# Interface chemistry of a nanobody against a radical SAM C-terminal extension domain

## The chemical problem

The chosen site mixes unlike surfaces. The end of a helix places acidic and basic side chains close together, an exposed aromatic ring follows in the next loop, and a greasy patch lies to one side. A binder must pair charges without bringing like charges together, and cover nonpolar surface without crowding it.

The target is the radical SAM C-terminal extension domain-containing protein from Oscillospiraceae. The binder is a nanobody, numbered sequentially along the chain shown. All structures and all binding outcomes below were computed; none was measured.

Target sequence: MGIRVCVHIINGLPGENKDDMLYTVRETAKLRPDGIKIHLLHILRGTAAEDMLREGKIIPLTLDEYVDIVCDQLAILPPDTVIERITGDGKKNDLVAPLWSLKKFVVLNSIDKEMLRRDSFQGIKYYPGE

Starting nanobody: QVQLVESGGGLVQAGASLRLSCAASGSISLNNARGAGWYRQAPGKQRELVAAISVRRDKPNYADSVKGRFTISRDRAKNMVYLQMNSLKPEDTAVYYCNFGGRTVLLGPKSWGQGTQVTVSS

Computed backbone of the complex, before any changes:
């Protein structure tokens, strides 16, 4: 009997650049997960992350940066991995940054438009055994 | 629901050719897909991309191991994708699968078909 595996990743963690975020997904793709939830780091009121944001120690991803990395991540994922989440679900009252994430339909449409512009699709660069 | 049916495999000698076909049915079609790919899985190995073709580009992409020998093509009217495999080598022995890229990031087939076995003897 097979066990269904869903992997969670978070984009935009402090100290991570685009190469780090791509590396995470390359390693995830090797596991051949049934599903993936792609999250965005949300900075919430009353947390240490809020203090770090105020001090300039965290710079949240812009919408364009998020769309860019997610499109690269989709290209290298197995074509049959179910994308179970692609935007964050922050609580409206507690979210400090990034505020663009509250417009979930805009984020999804931006990703879809960029995939079309790239002439790309999930799995177009899926080479896990190299 | 989308069903994928691969066909055209067989047992052949090294140097031979085969043409694989992929039929898709259900809620997705090549007219609405972002593209299609052929993948293969040899015994004991992970499934890997062999060839991909996207909706806008005239230039498909191929794994290095098959460049110059394999050609991916599509027939949007018949909702079919093909893989012409020439100069076959024993290393090409695998089960071959197709898959489609959905029009949006959340759409598209999320399962594999049965695949079609290609066996190349030396």
């Amino acid at each position: 009997m097979g066990i269904r595996v869903c992997v969670h990743i978070i984009n935009g963690l402090p100290g991570e650049n685009k190469d780090d975020m791509l590396y995470t997904v390359r390693e995830t793709a090797k596991l051949r997960p049934d599903g993936i939830k792609i999250h965005l780091l949300h900075i919430l009121r009353g947390t240490a992350a809020e203090d770090m944001l105020r001090e300039g120690k965290i710079i949240p991803l812009t919408l364009d940066e998020y769309v860019d990395i997610v499109c690269d991540q989709l290209a290298i994922l197995p074509p049959d991995t179910v994308i179970e989440r692609i935007t964050g679900d922050g609580k409206k009252n507690d979210l400090v940054a990034p505020l663009w994430s509250l417009k979930k339909f805009v984020v999804l449409n931006s990703i879809d438009k960029e995939m079309l512009r790239r002439d790309s699709f999930q799995g177009i660069k899926y080479y896990p055994g190299e | 629901q989308v069903q994928l049916v691969e066909s055209g495999g067989g047992l052949v000698q090294a140097g031979a050719s085969l043409r694989l076909s992929c039929a898709a049915s259900g809620s997705i079609s090549l007219n609405n897909a972002r593209g299609a790919g052929w993948y293969r899985q040899a015994p004991g190995k992970q499934r890997e991309l062999v060839a991909a073709i996207s909706v806008r580009r005239d230039k498909p992409n191929y794994a290095d191991s098959v460049k110059g020998r394999f050609t991916i093509s599509r027939d949007r009217a018949k909702n079919m994708v093909y893989l012409q495999m020439n100069s076959l080598k024993p290393e090409d022995t695998a089960v071959y699968y197709c898959n489609f890229g959905g029009r949006t990031v959340l759409l598209g087939p999320k399962s594999w078909g049965q695949g079609t076995q290609v066996t190349v003897s030396s």

In the starting model, binder R34 (CDR1) packed against target L116 and F121. In CDR2, S54 hydrogen-bonded to target D119, and R57 formed a salt bridge with it. In CDR3, V105 covered target L74 and I86, while K110 reached V82 and Q122. Framework residues Y39, L49 and W112 lined the target's P79, D80 and Y126 to Y127. This design was the first baseline.

## CDR3 beside D112 and Q122

Trial 1 combined A36N (CDR1), S54G (CDR2), and G101A and T104R (CDR3). Predicted binding was essentially unchanged, and the baseline stayed. T104 had packed against target D112; R104 formed a salt bridge with it. G54 lost the serine's hydrogen bond to D119, and A101 packed against F121. The new charge pair may have been offset by the lost hydrogen bond.

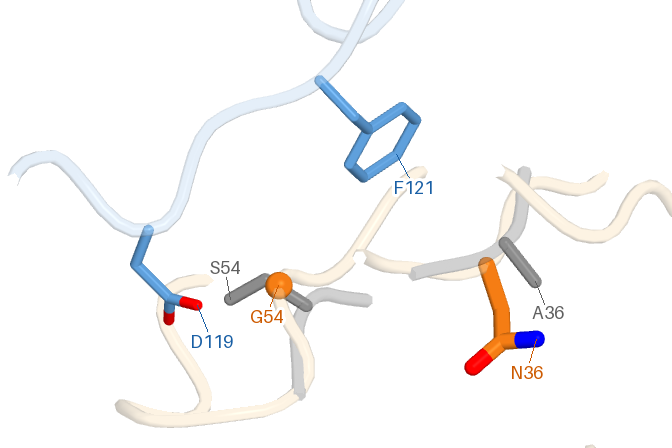
S54G and A36N near target D119 and F121, with the old side chains gray, the new ones orange and the target residues blue. These views use one predicted model apiece and draw its polar contacts as dashes; the discussion ignores those that don't recur across predictions.

Trial 2 returned to the same baseline with G35D and A36G in CDR1 and T104E and K110R in CDR3. The variant ranked worse in the predictions and was set aside. E104 kept no steady contact where T104 had packed against D112, and R110 lost the lysine's hydrogen bond to Q122. The pose also shifted, with binder R34 and R47 gaining salt bridges to D112 and D80. Repulsion between E104 and nearby D112 is a plausible contributor.

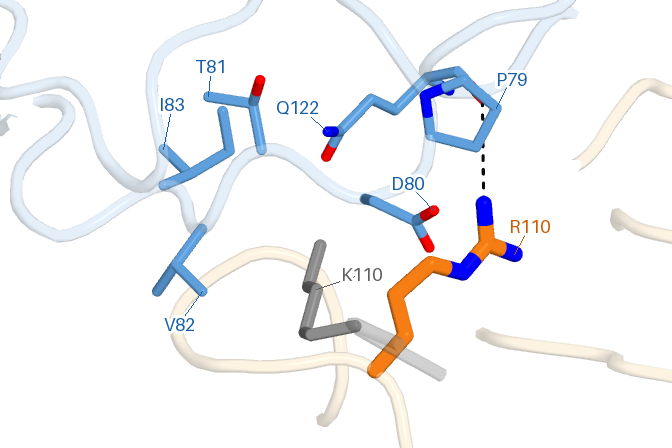
K110R near target P79, D80, T81, V82, I83 and Q122.

Trial 3 joined S54G and V55I in CDR2 with T104R and K110H in CDR3. Predicted binding was improved, and all four mutations entered the baseline. H110 gave up the lysine's contacts and G54 the serine's hydrogen bond, but the backbone of I55 gained one to D119, and R104 hydrogen-bonded to target N109. R34 and R47 again paired with D112 and D80. Since those salt bridges had also appeared in trial 2, they cannot explain the gain alone.

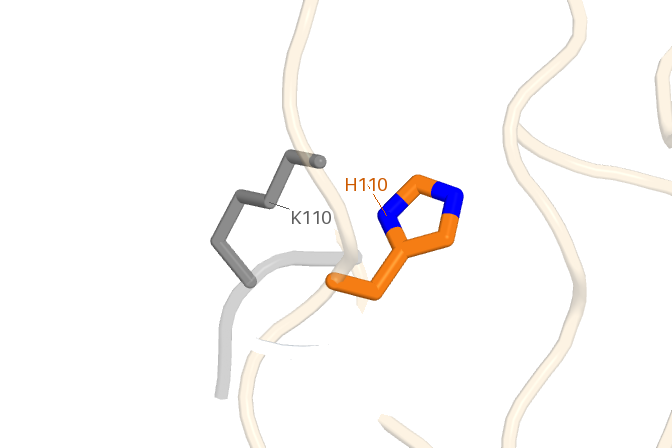
K110H, with the old binder laid onto the new pose; no target residue is close enough to be drawn.

## CDR1 and CDR2 along the helix end

Trial 4 tested R34L and G35I in CDR1 with R57V and N61V in CDR2. The variant ranked worse by prediction, leaving the baseline in place. R34 had held D112 through a salt bridge, whereas L34 made no steady contact. V57 and V61 packed against the target but lost the side-chain hydrogen bonds that R57 made to the backbone of R117 and N61 made to Y127 and the backbone of I124. Nonpolar replacements probably could not repay this lost polar bonding.

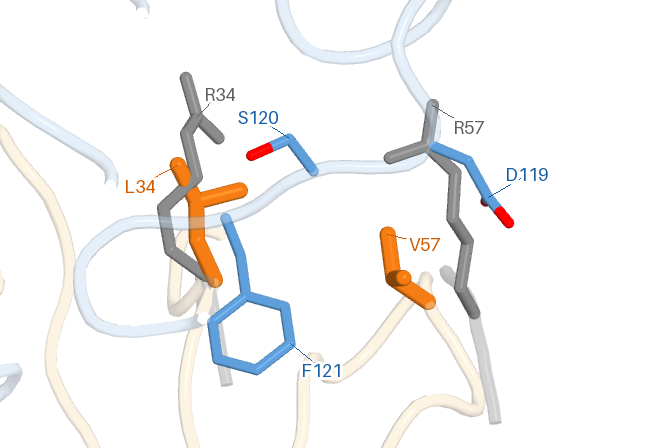
R57V and R34L near target D119, S120 and F121, with the old binder laid onto the new pose.

Trial 5 placed G37A in CDR1 alongside G54K, R56K and N61H in CDR2. Predicted binding was greatly reduced, so the baseline held. R56 had hydrogen-bonded through its side chain to the backbone of L116 and R117, and N61 to Y127 and the backbone of I124. The model found no reliable arrangement for the variant, so its contacts cannot explain the loss.

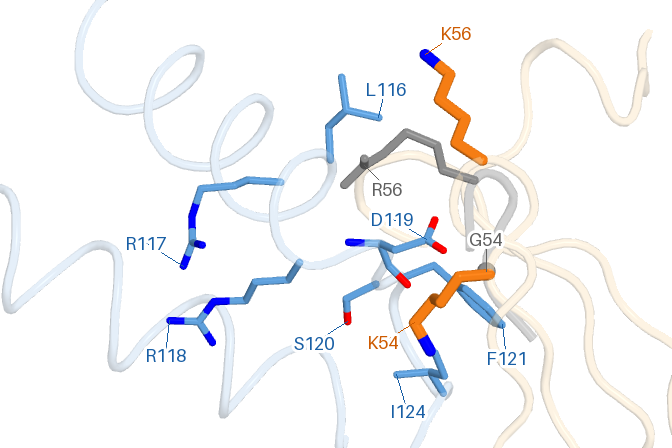
R56K and G54K near target L116 to F121 and I124, with the variant laid onto the earlier design's pose.

Trial 6 paired G37A and R56H with two CDR3 mutations, R104H and V105N. It ranked worse in the predictions and was not carried forward. H56 kept only its backbone hydrogen bond to D119. V105 had packed against target L74, I83 and I86; N105 merely grazed the area, although H104 now covered L74 and I86. A polar asparagine is likely a poor match for this greasy patch.

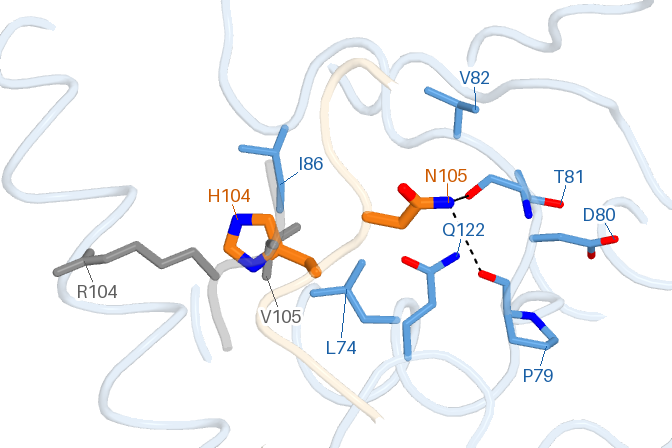
V105N and R104H near target L74, P79, D80, T81, V82, I86 and Q122, with the old binder laid onto the new pose.

Trial 7 brought together R34I, G37I, R56F and N99Q. Predicted binding was greatly reduced, and the baseline remained. I37 and Q99 gained packing against F121 and P79, and F56 still packed against L116 and D119. However, I34 lost the salt bridge to D112, and F56 lost the arginine's side-chain hydrogen bonds. The loss of charge at position 34 probably hurt, though no variant isolates it.

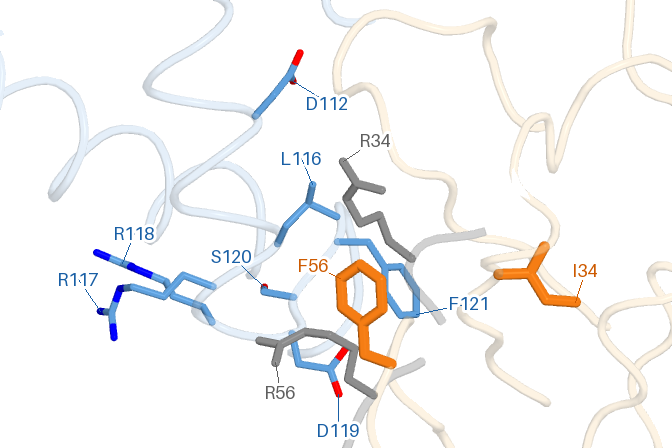
R56F and R34I near target D112 and L116 to F121.

## The loops facing F121 and D119

Trial 8 introduced A36P, I55L, N99S and R104E. The variant ranked far worse in the predictions, with no change to the baseline. The alanine had lain near F121, the backbone of I55 had bonded to D119, and R104 had bonded to N109. No dependable pose emerged to show what replaced them. As in trial 2, an acid at position 104 may have been repelled by D112.

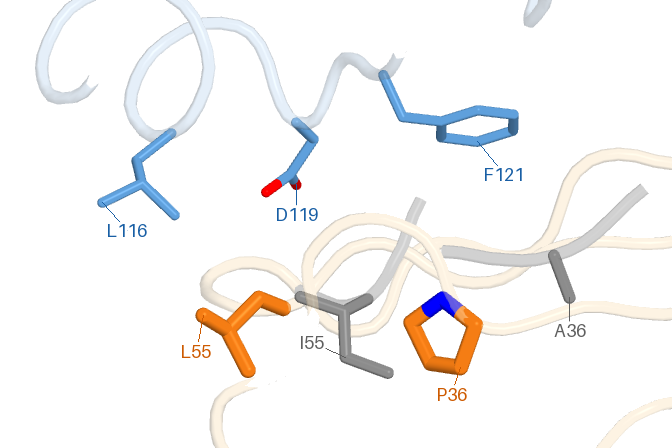
I55L and A36P near target L116, D119 and F121.

Trial 9 combined G35F, I53Y, G54K and R104N. Predicted binding was again greatly reduced, and none of the four was kept. G35 and I53 had only skirted F121, and G54 had done the same at D119. The model offered no trustworthy pose; two bulky aromatic side chains beside F121 may simply have been too large.

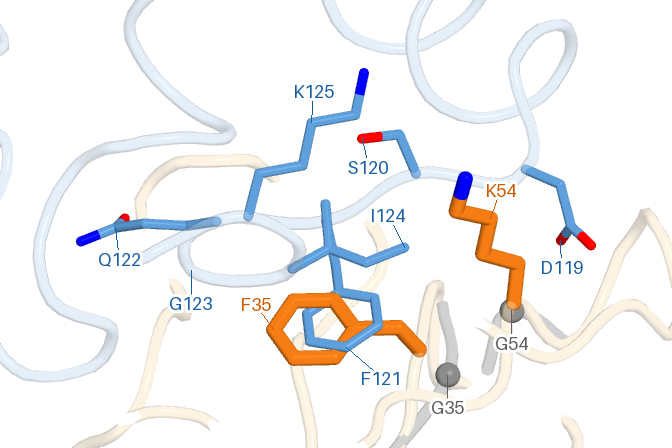
G54K and G35F near target D119 to K125, with the variant laid onto the earlier design's pose.

Trial 10 carried G35I, G54L, R56E and N61A. It ranked far worse by prediction, so the baseline survived. The mutations removed the hydrogen-bonding side chains of R56 and N61, but without a credible pose the new contacts are unknown. Placing acidic E56 near D119 was probably unfavorable.

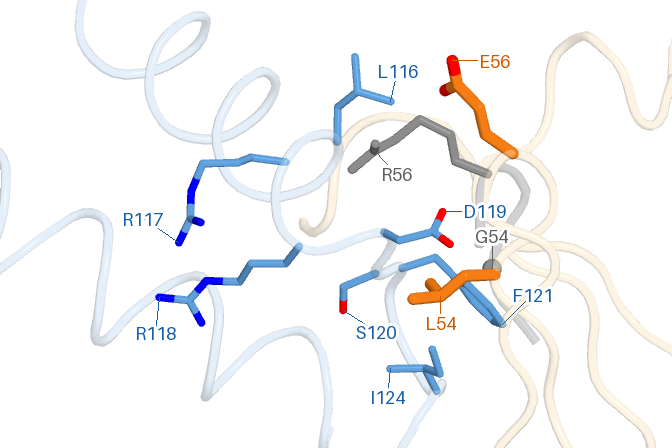
R56E and G54L near target L116 to F121 and I124, with the variant laid onto the earlier design's pose.

## The CDR2 arm from L116 to D119

Trial 11 joined A33T, R56L, K59E and P109R. Predicted binding was improved, and all four mutations joined the baseline. L56 lost the arginine's side-chain hydrogen bonds but kept its packing against L116 and D119 and its backbone bond to D119. T33 and E59 made no steady contact, and R109 only brushed V82. The R47 salt bridge to D80 disappeared. These contacts do not clearly explain the gain.

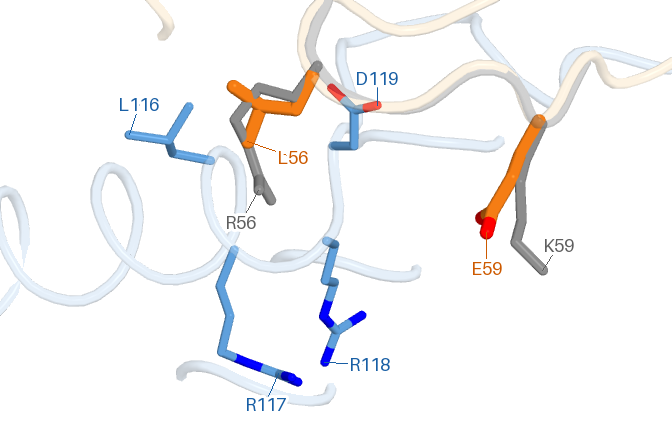
R56L and K59E near target L116, R117, R118 and D119.

Trial 12 tried I55V, R57G, G101A and L107S. The predictions ranked it worse, and the baseline did not move. V55 and S107 retained their backbone hydrogen bonds to D119 and I83, and A101 packed against F121. G57 kept a backbone bond to D119 but lost the arginine's side-chain bonds to the backbone of R117 and R118. That lost polar reach is the likeliest cost.

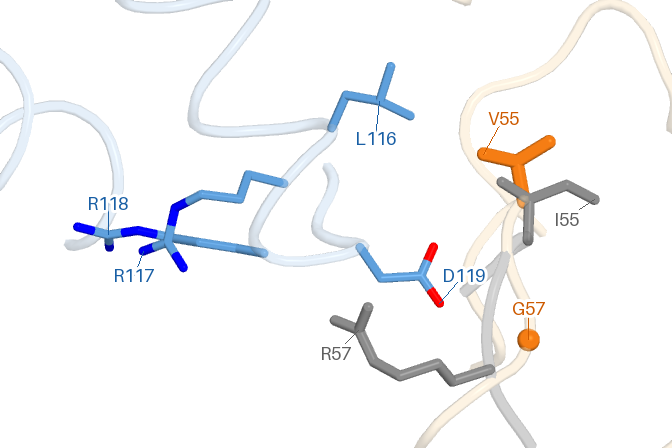
R57G and I55V near target L116, R117, R118 and D119.

Trial 13 put R34K and A36P in CDR1, L56M in CDR2 and G101Q in CDR3. Predicted binding was greatly reduced, and the mutations were dropped. K34 preserved the positive charge that R34 had used against D112, so charge loss there cannot be the reason. No reliable pose was obtained, and the cause stays open.

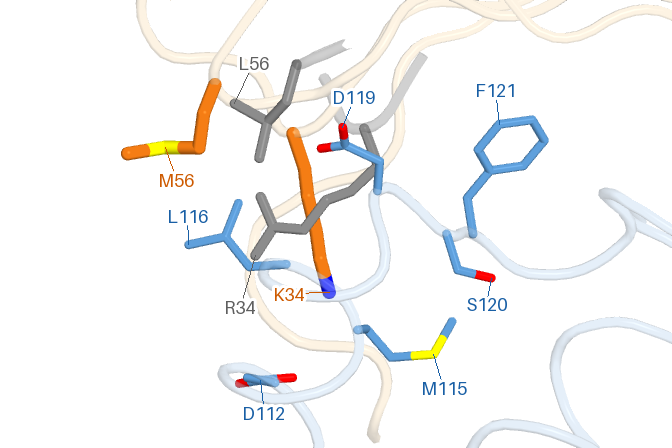
R34K and L56M near target D112, M115, L116 and D119 to F121.

Trial 14 assembled G37F, G54D, L56I and G101Y. The variant ranked far worse in the predictions and left the baseline untouched. Both G37 and G101 had sat lightly against F121, and L56 had packed against L116. The model could not place the variant with confidence; D54 beside acidic D119 may have added repulsion.

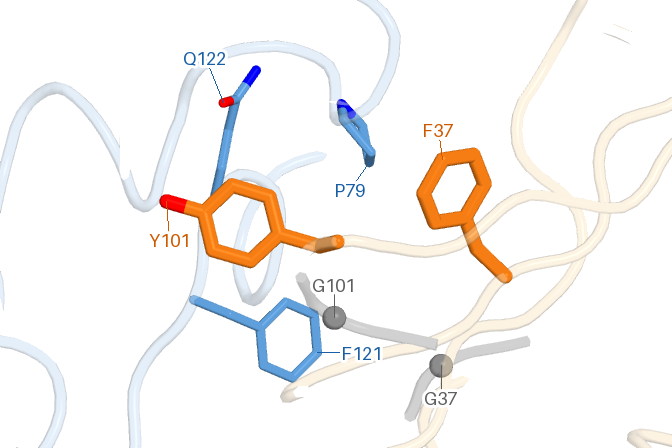
G101Y and G37F near target P79, F121 and Q122.

Trial 15 tested A36M, L56G, R57G and G101A. Predicted binding was reduced, and the baseline was retained. G56 and G57 both kept backbone hydrogen bonds to D119, but the leucine's packing on L116 and the arginine's side-chain bonds were gone. The two glycines probably left too little side chain to hold the helix end.

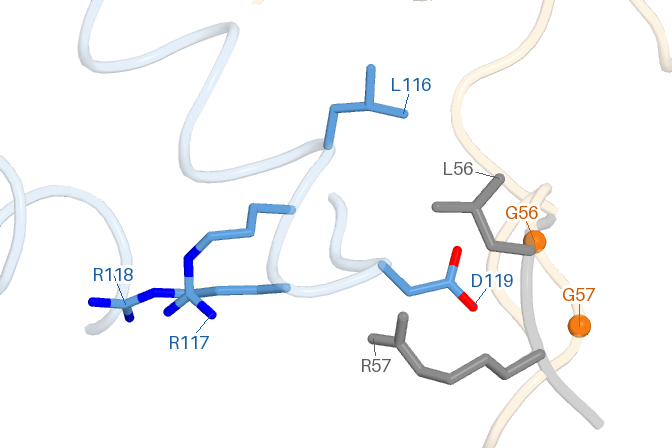
R57G and L56G near target L116, R117, R118 and D119.

Trial 16 grouped A36N, R57G, G101A and R103P. It ranked worse by prediction and was not adopted. G57 again lost the side-chain bonds to the backbone of R117 and R118, while binder D58 came close to D119, a pairing of like charges. R104 gained packing against D112. The missing arginine side chain probably contributed, though R103P could have too.

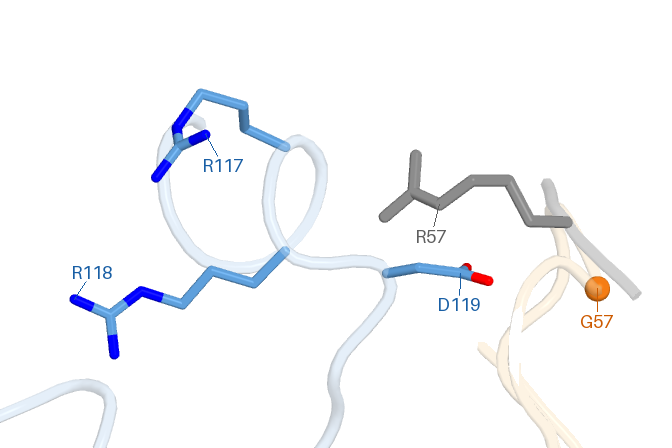
R57G near target R117, R118 and D119.

## The final interface

The best design was the one from trial 11, carrying A33T, S54G, V55I, R56L, K59E, T104R, P109R and K110H. It ranked far better than the start in the predictions, with a confidently modelled interface.

Final nanobody: QVQLVESGGGLVQAGASLRLSCAASGSISLNNTRGAGWYRQAPGKQRELVAAIGILRDEPNYADSVKGRFTISRDRAKNMVYLQMNSLKPEDTAVYYCNFGGRRVLLGRHSWGQGTQVTVSS

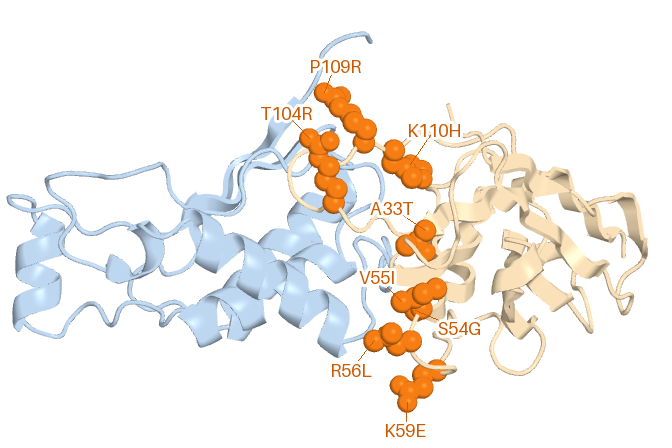
The whole final complex, with the target pale blue, the binder pale orange and the side chains that differ from the start shown as orange spheres.

## What this target wants from a binder

The predictions favor a positively charged CDR1 anchor at R34, facing D112. Leucine, isoleucine and lysine there all appeared in losing combinations, so arginine looks preferable to charge alone. They also favor R57, whose side chain bonds to the backbone of R117 and R118: valine once and glycine three times accompanied losses. N61 deserves similar care, since valine, histidine and alanine all came with reduced predicted binding.

Position 56 is best left as leucine, which packs against L116. Many alternatives there fared worse, always in company. Glycine at 54 was accepted, while lysine, leucine and aspartate occurred only in far worse variants. Position 105 should stay nonpolar against L74, and arginine at 104 is favored over glutamate near D112.

Near F121, the predictions advise against bulk at G35 and G37 and against proline at A36. G101A was neutral in one combination, whereas glutamine and tyrosine at 101 came with large losses. The framework contacts of Y39, L49 and W112 were never mutated, so keeping them is prudent but untested. Because every trial changed four residues, these remain leanings and not isolated effects.